Nanobody variants against an iron-only hydrogenase system regulator

The target is the iron-only hydrogenase system regulator from unclassified Anaerotignum.

Target sequence: MSQAAIISVILKNPQESQSAFNAIVSEYHSTIQGRMGIPYKKGTIALISLIIVAQIDTINEFVGKVRNIENVVVNANIAEDNIN

Starting nanobody, numbered sequentially along the chain: QVQLQESGGGLVMTGGSLRLSCAVSGRIDDRFGVAWFRQAPGKEREFVSGMSWSDGTTYSADSVKDRFTISRDKTKNTVYLQMNSLKPEDTAVYYCAATLFVSSPGSFHPFFIDYWGQGTQVTVSS

Modelled complex:
């Protein structure tokens, strides 16, 4: 059963981490509904929001891969957990 | 799973025109975006112009928006950059770039580019 998640990501050093992050986004492209982001503080930080719809195991796998990137903060908010 | 192939670069005189092409192969959906970047020797890569594939919305850097026009042909899966009134300062390697999720002008920041072409040289001589 698919669930929806709002995922926030902060890249604290995007020059080093954006390639790895974008590769993970491409890997999960079919489950990601959108990615929005801005460079912050003249691009020393990247602020990113994602919406993913997938099985919970897939969402957790995505979050885990992103969390393994150095200098990344990631948080997931599962919609069903917060509206029930 | 997306590939980008630029063509149309070359030598052109100041004041002249040139049209670049970018052939897109692979999966394209409603949120796909394509952009042109350029990099002059010793300079950082900079955004030139970009567009949303589905609705044709365009975004251009202020320095080129009166001279350069981005367009696409959906039947050929090709994006174009029409460059008019060329100046020596426009000399650079021009790159086609793609983002999987276009939603705003910020979607074309290099941090959010998912695929890059290999580039084509444009040289504007006096």
């Amino acid at each position: 059963m698919s669930q929806a998640a709002i995922i926030s990501v902060i890249l604290k050093n995007p020059q080093e981490s954006q390639s790895a992050f974008n590769a993970i986004v491409s890997e999960y492209h079919s489950t990601i509904q959108g990615r929005m982001g801005i460079p912050y503080k003249k691009g020393t930080i990247a602020l990113i929001s994602l919406i993913i719809v997938a099985q919970i195991d897939t969402i957790n796998e995505f979050v885990g891969k992103v969390r393994n990137i150095e200098n990344v903060v990631v948080n997931a908010n599962i919609a069903e957990d917060n509206i029930n | 799973q997306v590939q980008l192939q630029e063509s149309g670069g070359g030598l052109v005189m100041t004041g002249g025109s040139l049209r670049l092409s970018c052939a897109v192969s692979g999966r394209i959906d409603d949120r796909f975006g394509v952009a042109w970047f350029r990099q002059a020797p010793g300079k950082e890569r900079e955004f030139v112009s970009g567009m949303s594939w589905s609705d044709g919305t365009t975004y251009s850097a202020d320095s080129v928006k009166d001279r350069f026009t981005i367009s696409r042909d959906k039947t050929k899966n090709t994006v174009y950059l029409q460059m008019n009134s060329l100046k020596p300062e426009d000399t650079a390697v021009y790159y086609c770039a793609a983002t999987l999720f276009v939603s705003s002008p910020g979607s074309f920041h290099p941090f959010f580019i998912d695929y890059w072409g290999q580039g084509t040289q444009v040289t504007v001589s006096s």

All structures and outcomes here are computed predictions, and none has been measured in an experiment.

1. Is the predicted effect of F112->W/I113->F on affinity positive, negative, or null? Negative. In the binder's CDR3 loop, F112 lies against target R35, G37, I38 and I48, and its backbone hydrogen-bonds to R35, while neighboring I113 only grazes target N22. The variant has no reliable modelled placement. The larger side chains may crowd this surface, though neither can be blamed alone. The starting sequence remains the working design.

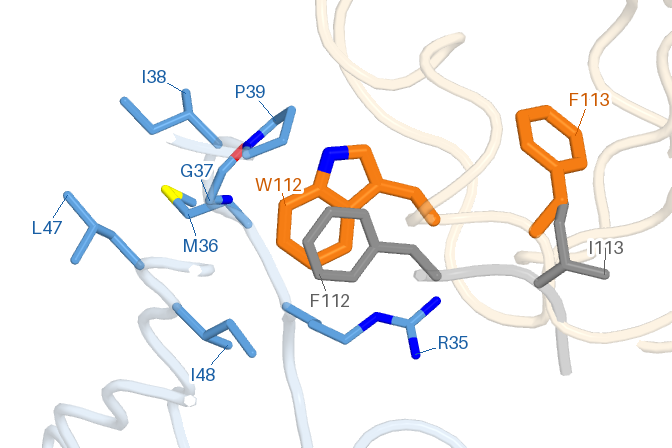
Binder F112->W/I113->F, with old side chains in gray, new ones in orange, and target residues including R35, G37, I38 and I48 in blue. These views use one predicted model apiece and draw its polar contacts as dashes; a bond that most other predictions lack is treated as absent in the text.

2. If the binder carried H109->T/F112->I/D114->E, would its predicted binding get stronger? No, it would weaken instead. Binder H109 rests on target P39, and binder D114 forms a salt bridge with target R35. The replacements remove the rings at 109 and 112 and lengthen the acid at 114. Any of these could spoil the fit, but the new contacts are too uncertain to tell.

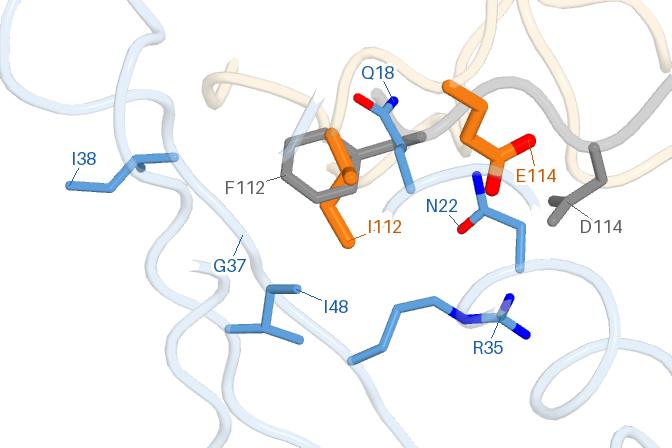
Binder F112->I/D114->E with target N22, R35, I38 and I48.

3. Would dropping L100->Y from the panel mean missing a better predicted binder? No, drop it; modelled binding declines. Binder L100 sits against S26 and H29 on a target helix. Tyrosine's long, rigid side chain may fit there less well than leucine, although no dependable complex emerges to confirm it.

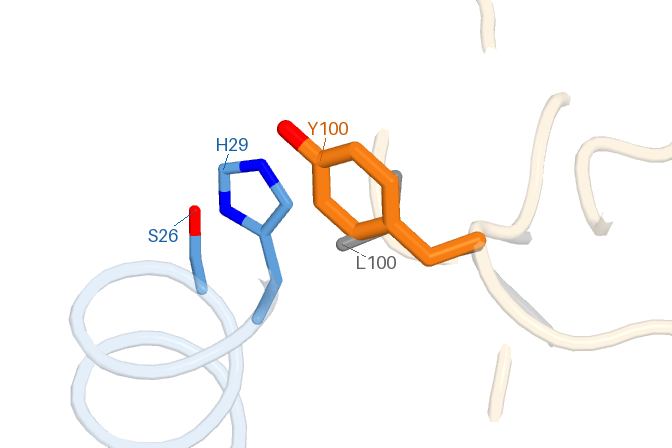
Binder L100->Y with target S26 and H29.

4. Does F101->L/H109->Y have a positive, negative, or null effect on computed affinity? Negative. Binder F101 spans target V25, H29, I32, Q33, G34 and R35, bridging a helix and a strand. Leucine offers less surface to cover that patch, while tyrosine enlarges the ring that meets target P39. The variant cannot be placed with confidence, and either replacement could be responsible.

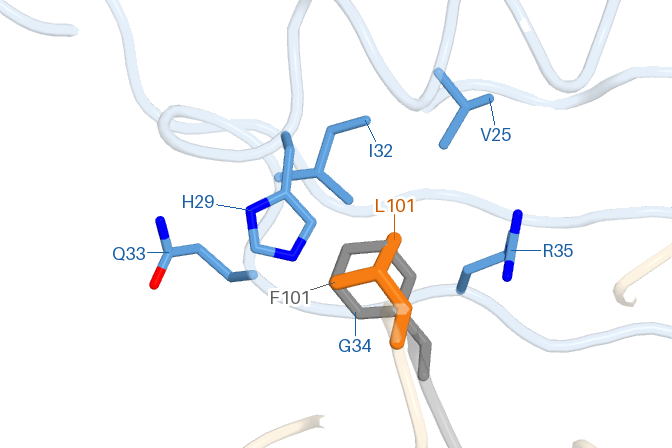
Binder F101->L with target V25, H29 and I32 through R35.

5. With R31->H/L100->E/F101->N, would the binder be expected to hold the target more tightly? No, more loosely. R31, in the binder's CDR1 loop, hydrogen-bonds to the backbone of target Q33, which a shorter histidine may not reach. The other replacements turn hydrophobic side chains into charged or polar ones that are costly to bury. Both explanations are inferences, since the bound arrangement is unresolved.

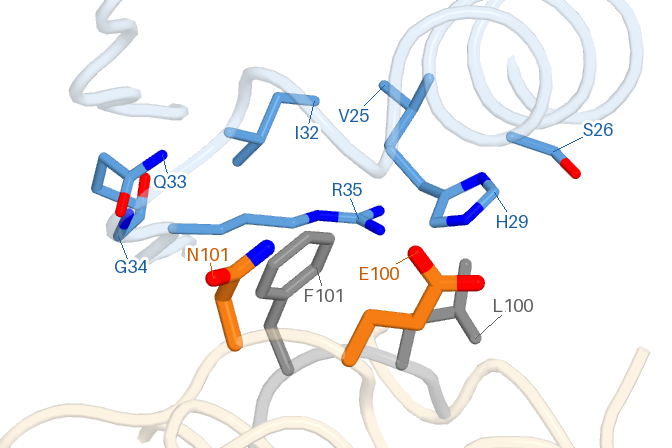
Binder L100->E/F101->N with target V25, S26, H29 and I32 through R35.

6. Would leaving out F101->L/S103->A mean overlooking a gain in predicted affinity? No, it can go; predicted affinity falls. Binder S103 only brushes target R35 and M36, and alanine removes its hydroxyl. No trustworthy structure results. F101->L is shared with variant 4, which suggests that the ring matters, though neither variant isolates it.

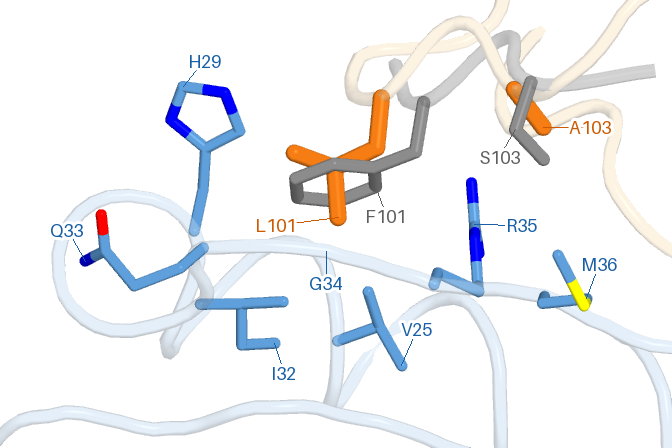
Binder F101->L/S103->A with target V25, H29, R35 and M36.

7. Is the modelled effect of G106->Q on affinity positive, negative, or null? Positive, and large. In CDR3, G106 has no side chain and hardly reaches target G37. Glutamine extends to lie against target I38, and the backbone of binder I113 gains a hydrogen bond to target N22. The replacement probably covers unused strand surface and helps seat the loop. It enters the working design.

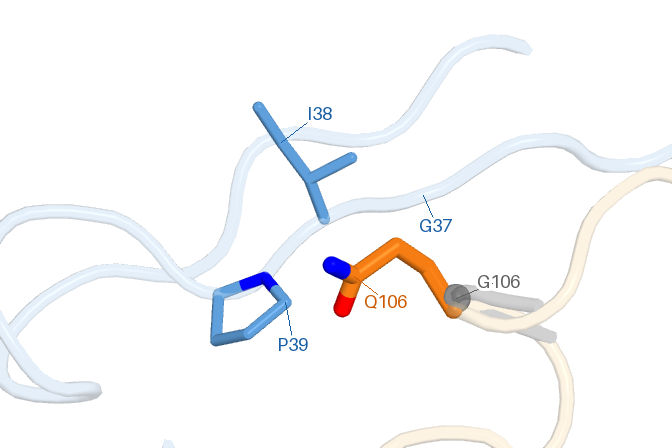
Binder G106->Q with target G37, I38 and P39.

8. If the working design carried L100->I, would its computed binding get stronger? No, it would weaken sharply. Isoleucine keeps leucine's contact with target S26 but loses target H29. Binder F101 also parts from target Q33, and binder I113 loses its backbone hydrogen bond to target N22. Since the side chains are equal in size, branching next to the backbone is the likely problem.

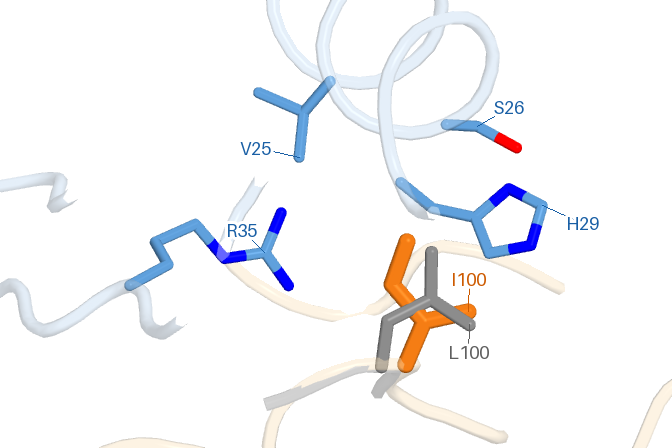
Binder L100->I with target V25, S26, H29 and R35.

9. Would skipping S103->F/F111->A mean missing a better predicted binder? No, skip it; expected binding declines steeply. The ring of binder F111 nestles among target P14, Q15, Q18, P39, G43 and A46, a space alanine cannot fill. Phenylalanine at 103 meanwhile adds bulk near target R35 and M36. Either could hurt, and the model settles on no clear binding arrangement.

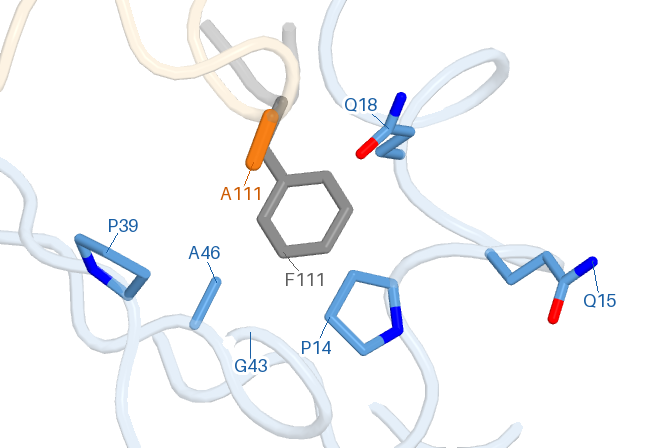
Binder F111->A with target P14, Q15, Q18, P39, G43 and A46.

10. Is the predicted effect of V102->L/S104->N/F111->Y on affinity positive, negative, or null? Strongly positive. Binder Y111 keeps the old ring's contacts except target A46 and adds a hydrogen bond to the backbone of target G43. Binder 102 has no lasting contact before or after, and N104 now grazes target M36 and G37. Elsewhere, binder S103 gains a hydrogen bond to the backbone of target R35, and binder Q106 reaches target P39. The tyrosine hydroxyl plausibly helps, but the credit belongs to the set, and all three join the working design.

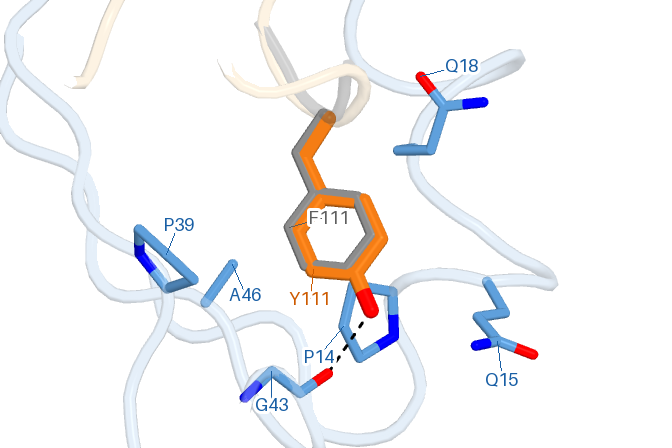
Binder F111->Y with target P14, Q15, Q18, P39, G43 and A46.

11. If the binder carried T99->W/H109->K, would modelled binding strengthen? No, it would be much weaker. Binder T99 hydrogen-bonds to target R35, a bond that bulky tryptophan is unlikely to preserve. Lysine swaps the ring resting on target P39 for a flexible, charged chain. The variant's position on the target is uncertain, so the cause remains open.

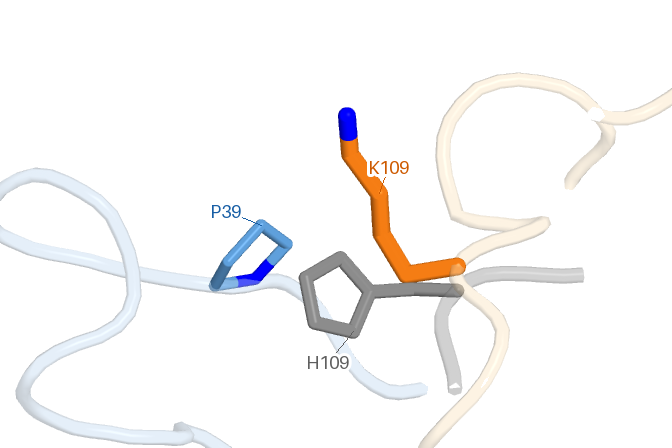
Binder H109->K with target P39.

12. Would setting aside S103->L/I113->T forfeit a gain in computed affinity? No, computed affinity drops greatly. Binder L103 lies against target G34 and R35 but gives up serine's hydrogen bond, and binder T113 loses the backbone bond to target N22. Hydrogen bonds from binder R31 to target H29 and binder T99 to target R35 also go, as does the contact of binder Q106 with target P39. Binder N104 and S107 gain bonds to the backbone of target G37, and binder F112 meets target P39, apparently without making up the loss.

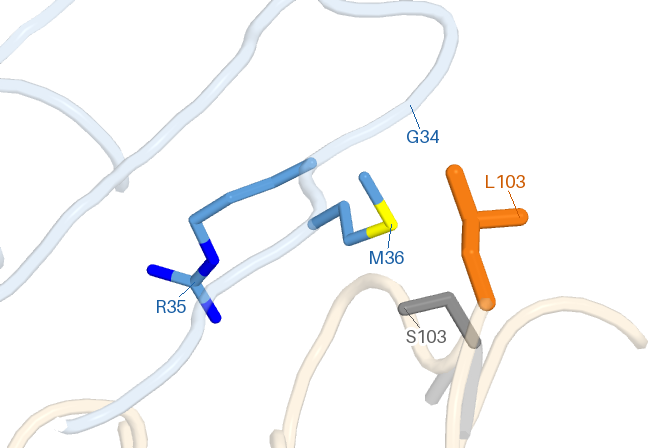
Binder S103->L with target G34, R35 and M36.

13. Does R27->T/F32->L have a positive, negative, or null effect on expected affinity? Positive. In CDR1, R27 hydrogen-bonds to target H29, whereas T27 simply rests against it. Binder 32 makes no lasting target contact in either form. The contacts do not readily explain the gain, which might come from how the loop is shaped. Both replacements are carried into the working design.

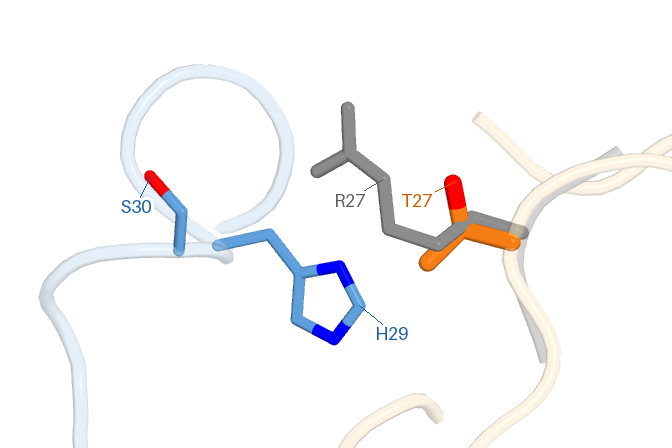
Binder R27->T with target H29 and S30.

14. With F101->Y/S103->I/Y111->L, would predicted binding get stronger? No, it would weaken greatly. Binder Y101 keeps the ring's contacts and adds a hydrogen bond to the backbone of target H29. Binder I103 touches target M36 instead of bonding to R35, and binder L111 loses target Q15 and the bond to G43. The backbones of binder P110 and L111 gain bonds to target Q18, but binder T27 leaves target H29, and binder Q106 leaves target I38 and P39. These losses seem to outweigh the new hydrogen bonds.

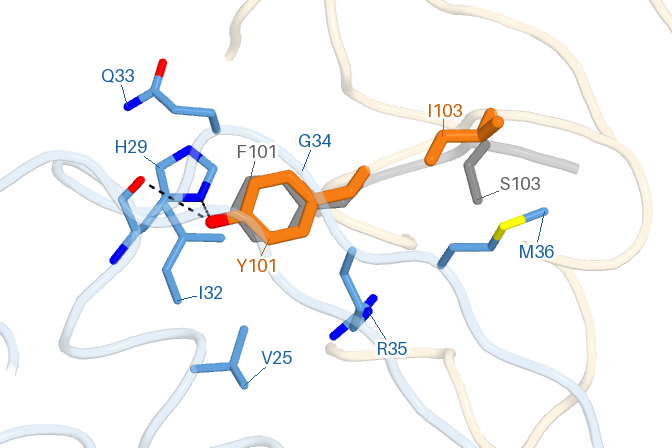
Binder F101->Y/S103->I with target V25, H29 and I32 through M36.

15. Would dropping S103->P from the panel mean missing a better predicted binder? No, drop it; modelled binding declines sharply. Proline leans on target M36 but cannot donate serine's hydrogen bond to the backbone of target R35. Binder T27 and Q106 also lose touch with target H29 and P39, respectively. The missing bond and proline's constrained backbone may both contribute.

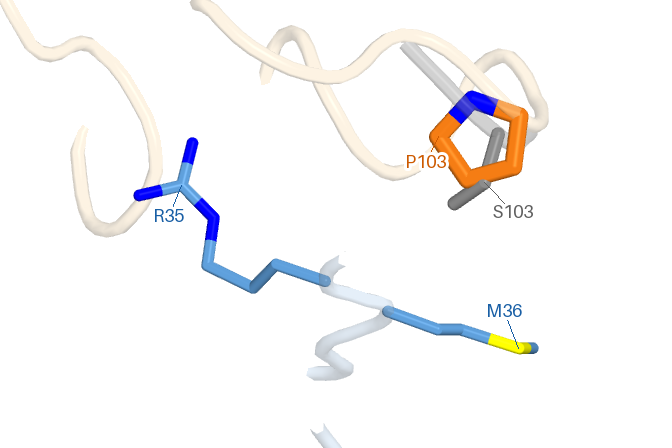
Binder S103->P with target R35 and M36.

16. Is the computed effect of D29->T on affinity positive, negative, or null? Negative. Binder D29, in CDR1, hydrogen-bonds to target H29. Threonine makes no stable contact with the target, and binder T27 loses its hold on the same histidine. The aspartate probably helps keep this part of the loop against the target helix.

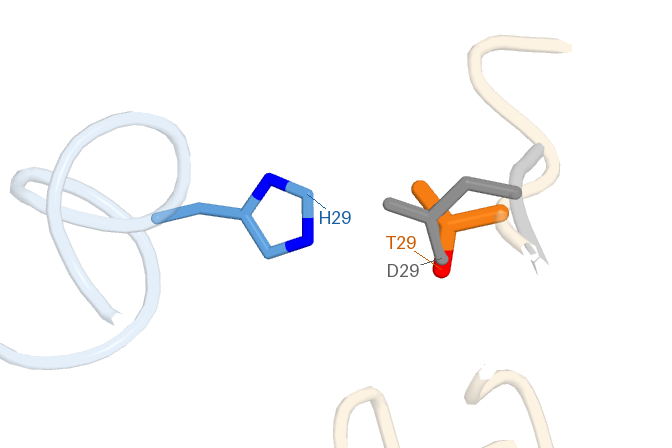
Binder D29->T with target H29.

17. If the binder carried L102->V/Q106->G/Y111->F, would its expected binding get stronger? No, it would be far weaker. These replacements restore starting residues. Binder G106 gives up target I38 and P39 and only skims G37, while binder F111 loses target Q15, Q18 and the hydrogen bond to G43. Binder 102 still has no steady contact, and binder F112 parts from target A46. The result agrees with variants 7 and 10 without separating the contributions.

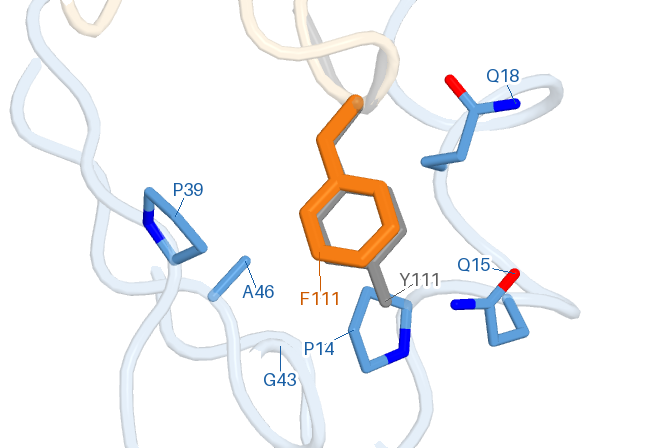
Binder Y111->F with target P14, Q15, Q18, P39, G43 and A46.

The best design overall is variant 13, which carries R27->T/F32->L/V102->L/S104->N/G106->Q/F111->Y. It is predicted to bind far better than the starting nanobody, and its interface is modelled with confidence.

Final sequence: QVQLQESGGGLVMTGGSLRLSCAVSGTIDDRLGVAWFRQAPGKEREFVSGMSWSDGTTYSADSVKDRFTISRDKTKNTVYLQMNSLKPEDTAVYYCAATLFLSNPQSFHPYFIDYWGQGTQVTVSS

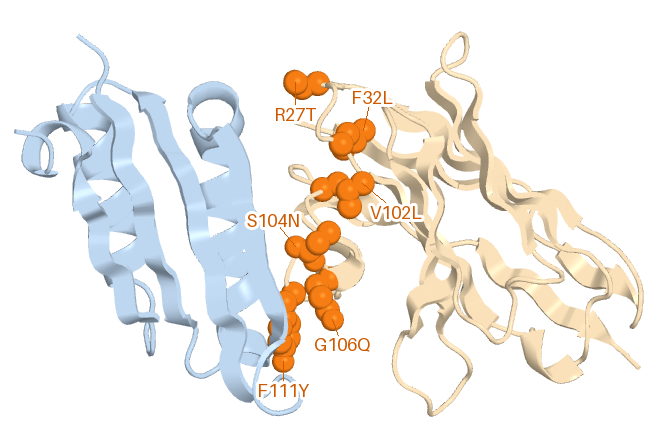
The whole final complex, with the target in pale blue, the binder in pale orange, and side chains that differ from the start as orange spheres.

What does this target want from a binder? The predictions favor a CDR3 that covers the target's strand from Q33 to P39 and the helical surface beside it. They favor aromatic rings at binder 101 and 112: phenylalanine between target V25 and R35, and phenylalanine against target I38 and I48. At binder 111 they favor tyrosine, which fills the site by target P14 and P39 and bonds to the backbone of G43. These ring preferences come from combined replacements. The evidence is more direct for leucine at binder 100, against target S26 and H29, and glutamine at binder 106, over target I38 and P39.

The favored polar contacts center on target R35 and H29. Binder T99 and S103 offer small hydroxyl side chains to R35 and its backbone, and binder D114 supplies the opposite charge. Target H29 takes a hydrogen bond from binder D29, with T27 alongside. The best design also keeps binder R31 on the backbone of target I32 and Q33, binder H109 on target P39, the backbone of binder I113 on target N22, and binder Y115 on target S26.

In the binder, the predictions argue against isoleucine or tyrosine at 100, proline at 103, glycine at 106 and threonine at 29. Less directly, they disfavor bulky hydrophobic residues at 103 and losing the rings at 101, 109, 111 or 112. They favor adding contacts while preserving the core of the interface, since variants that trade established contacts for new hydrogen bonds can fare much worse.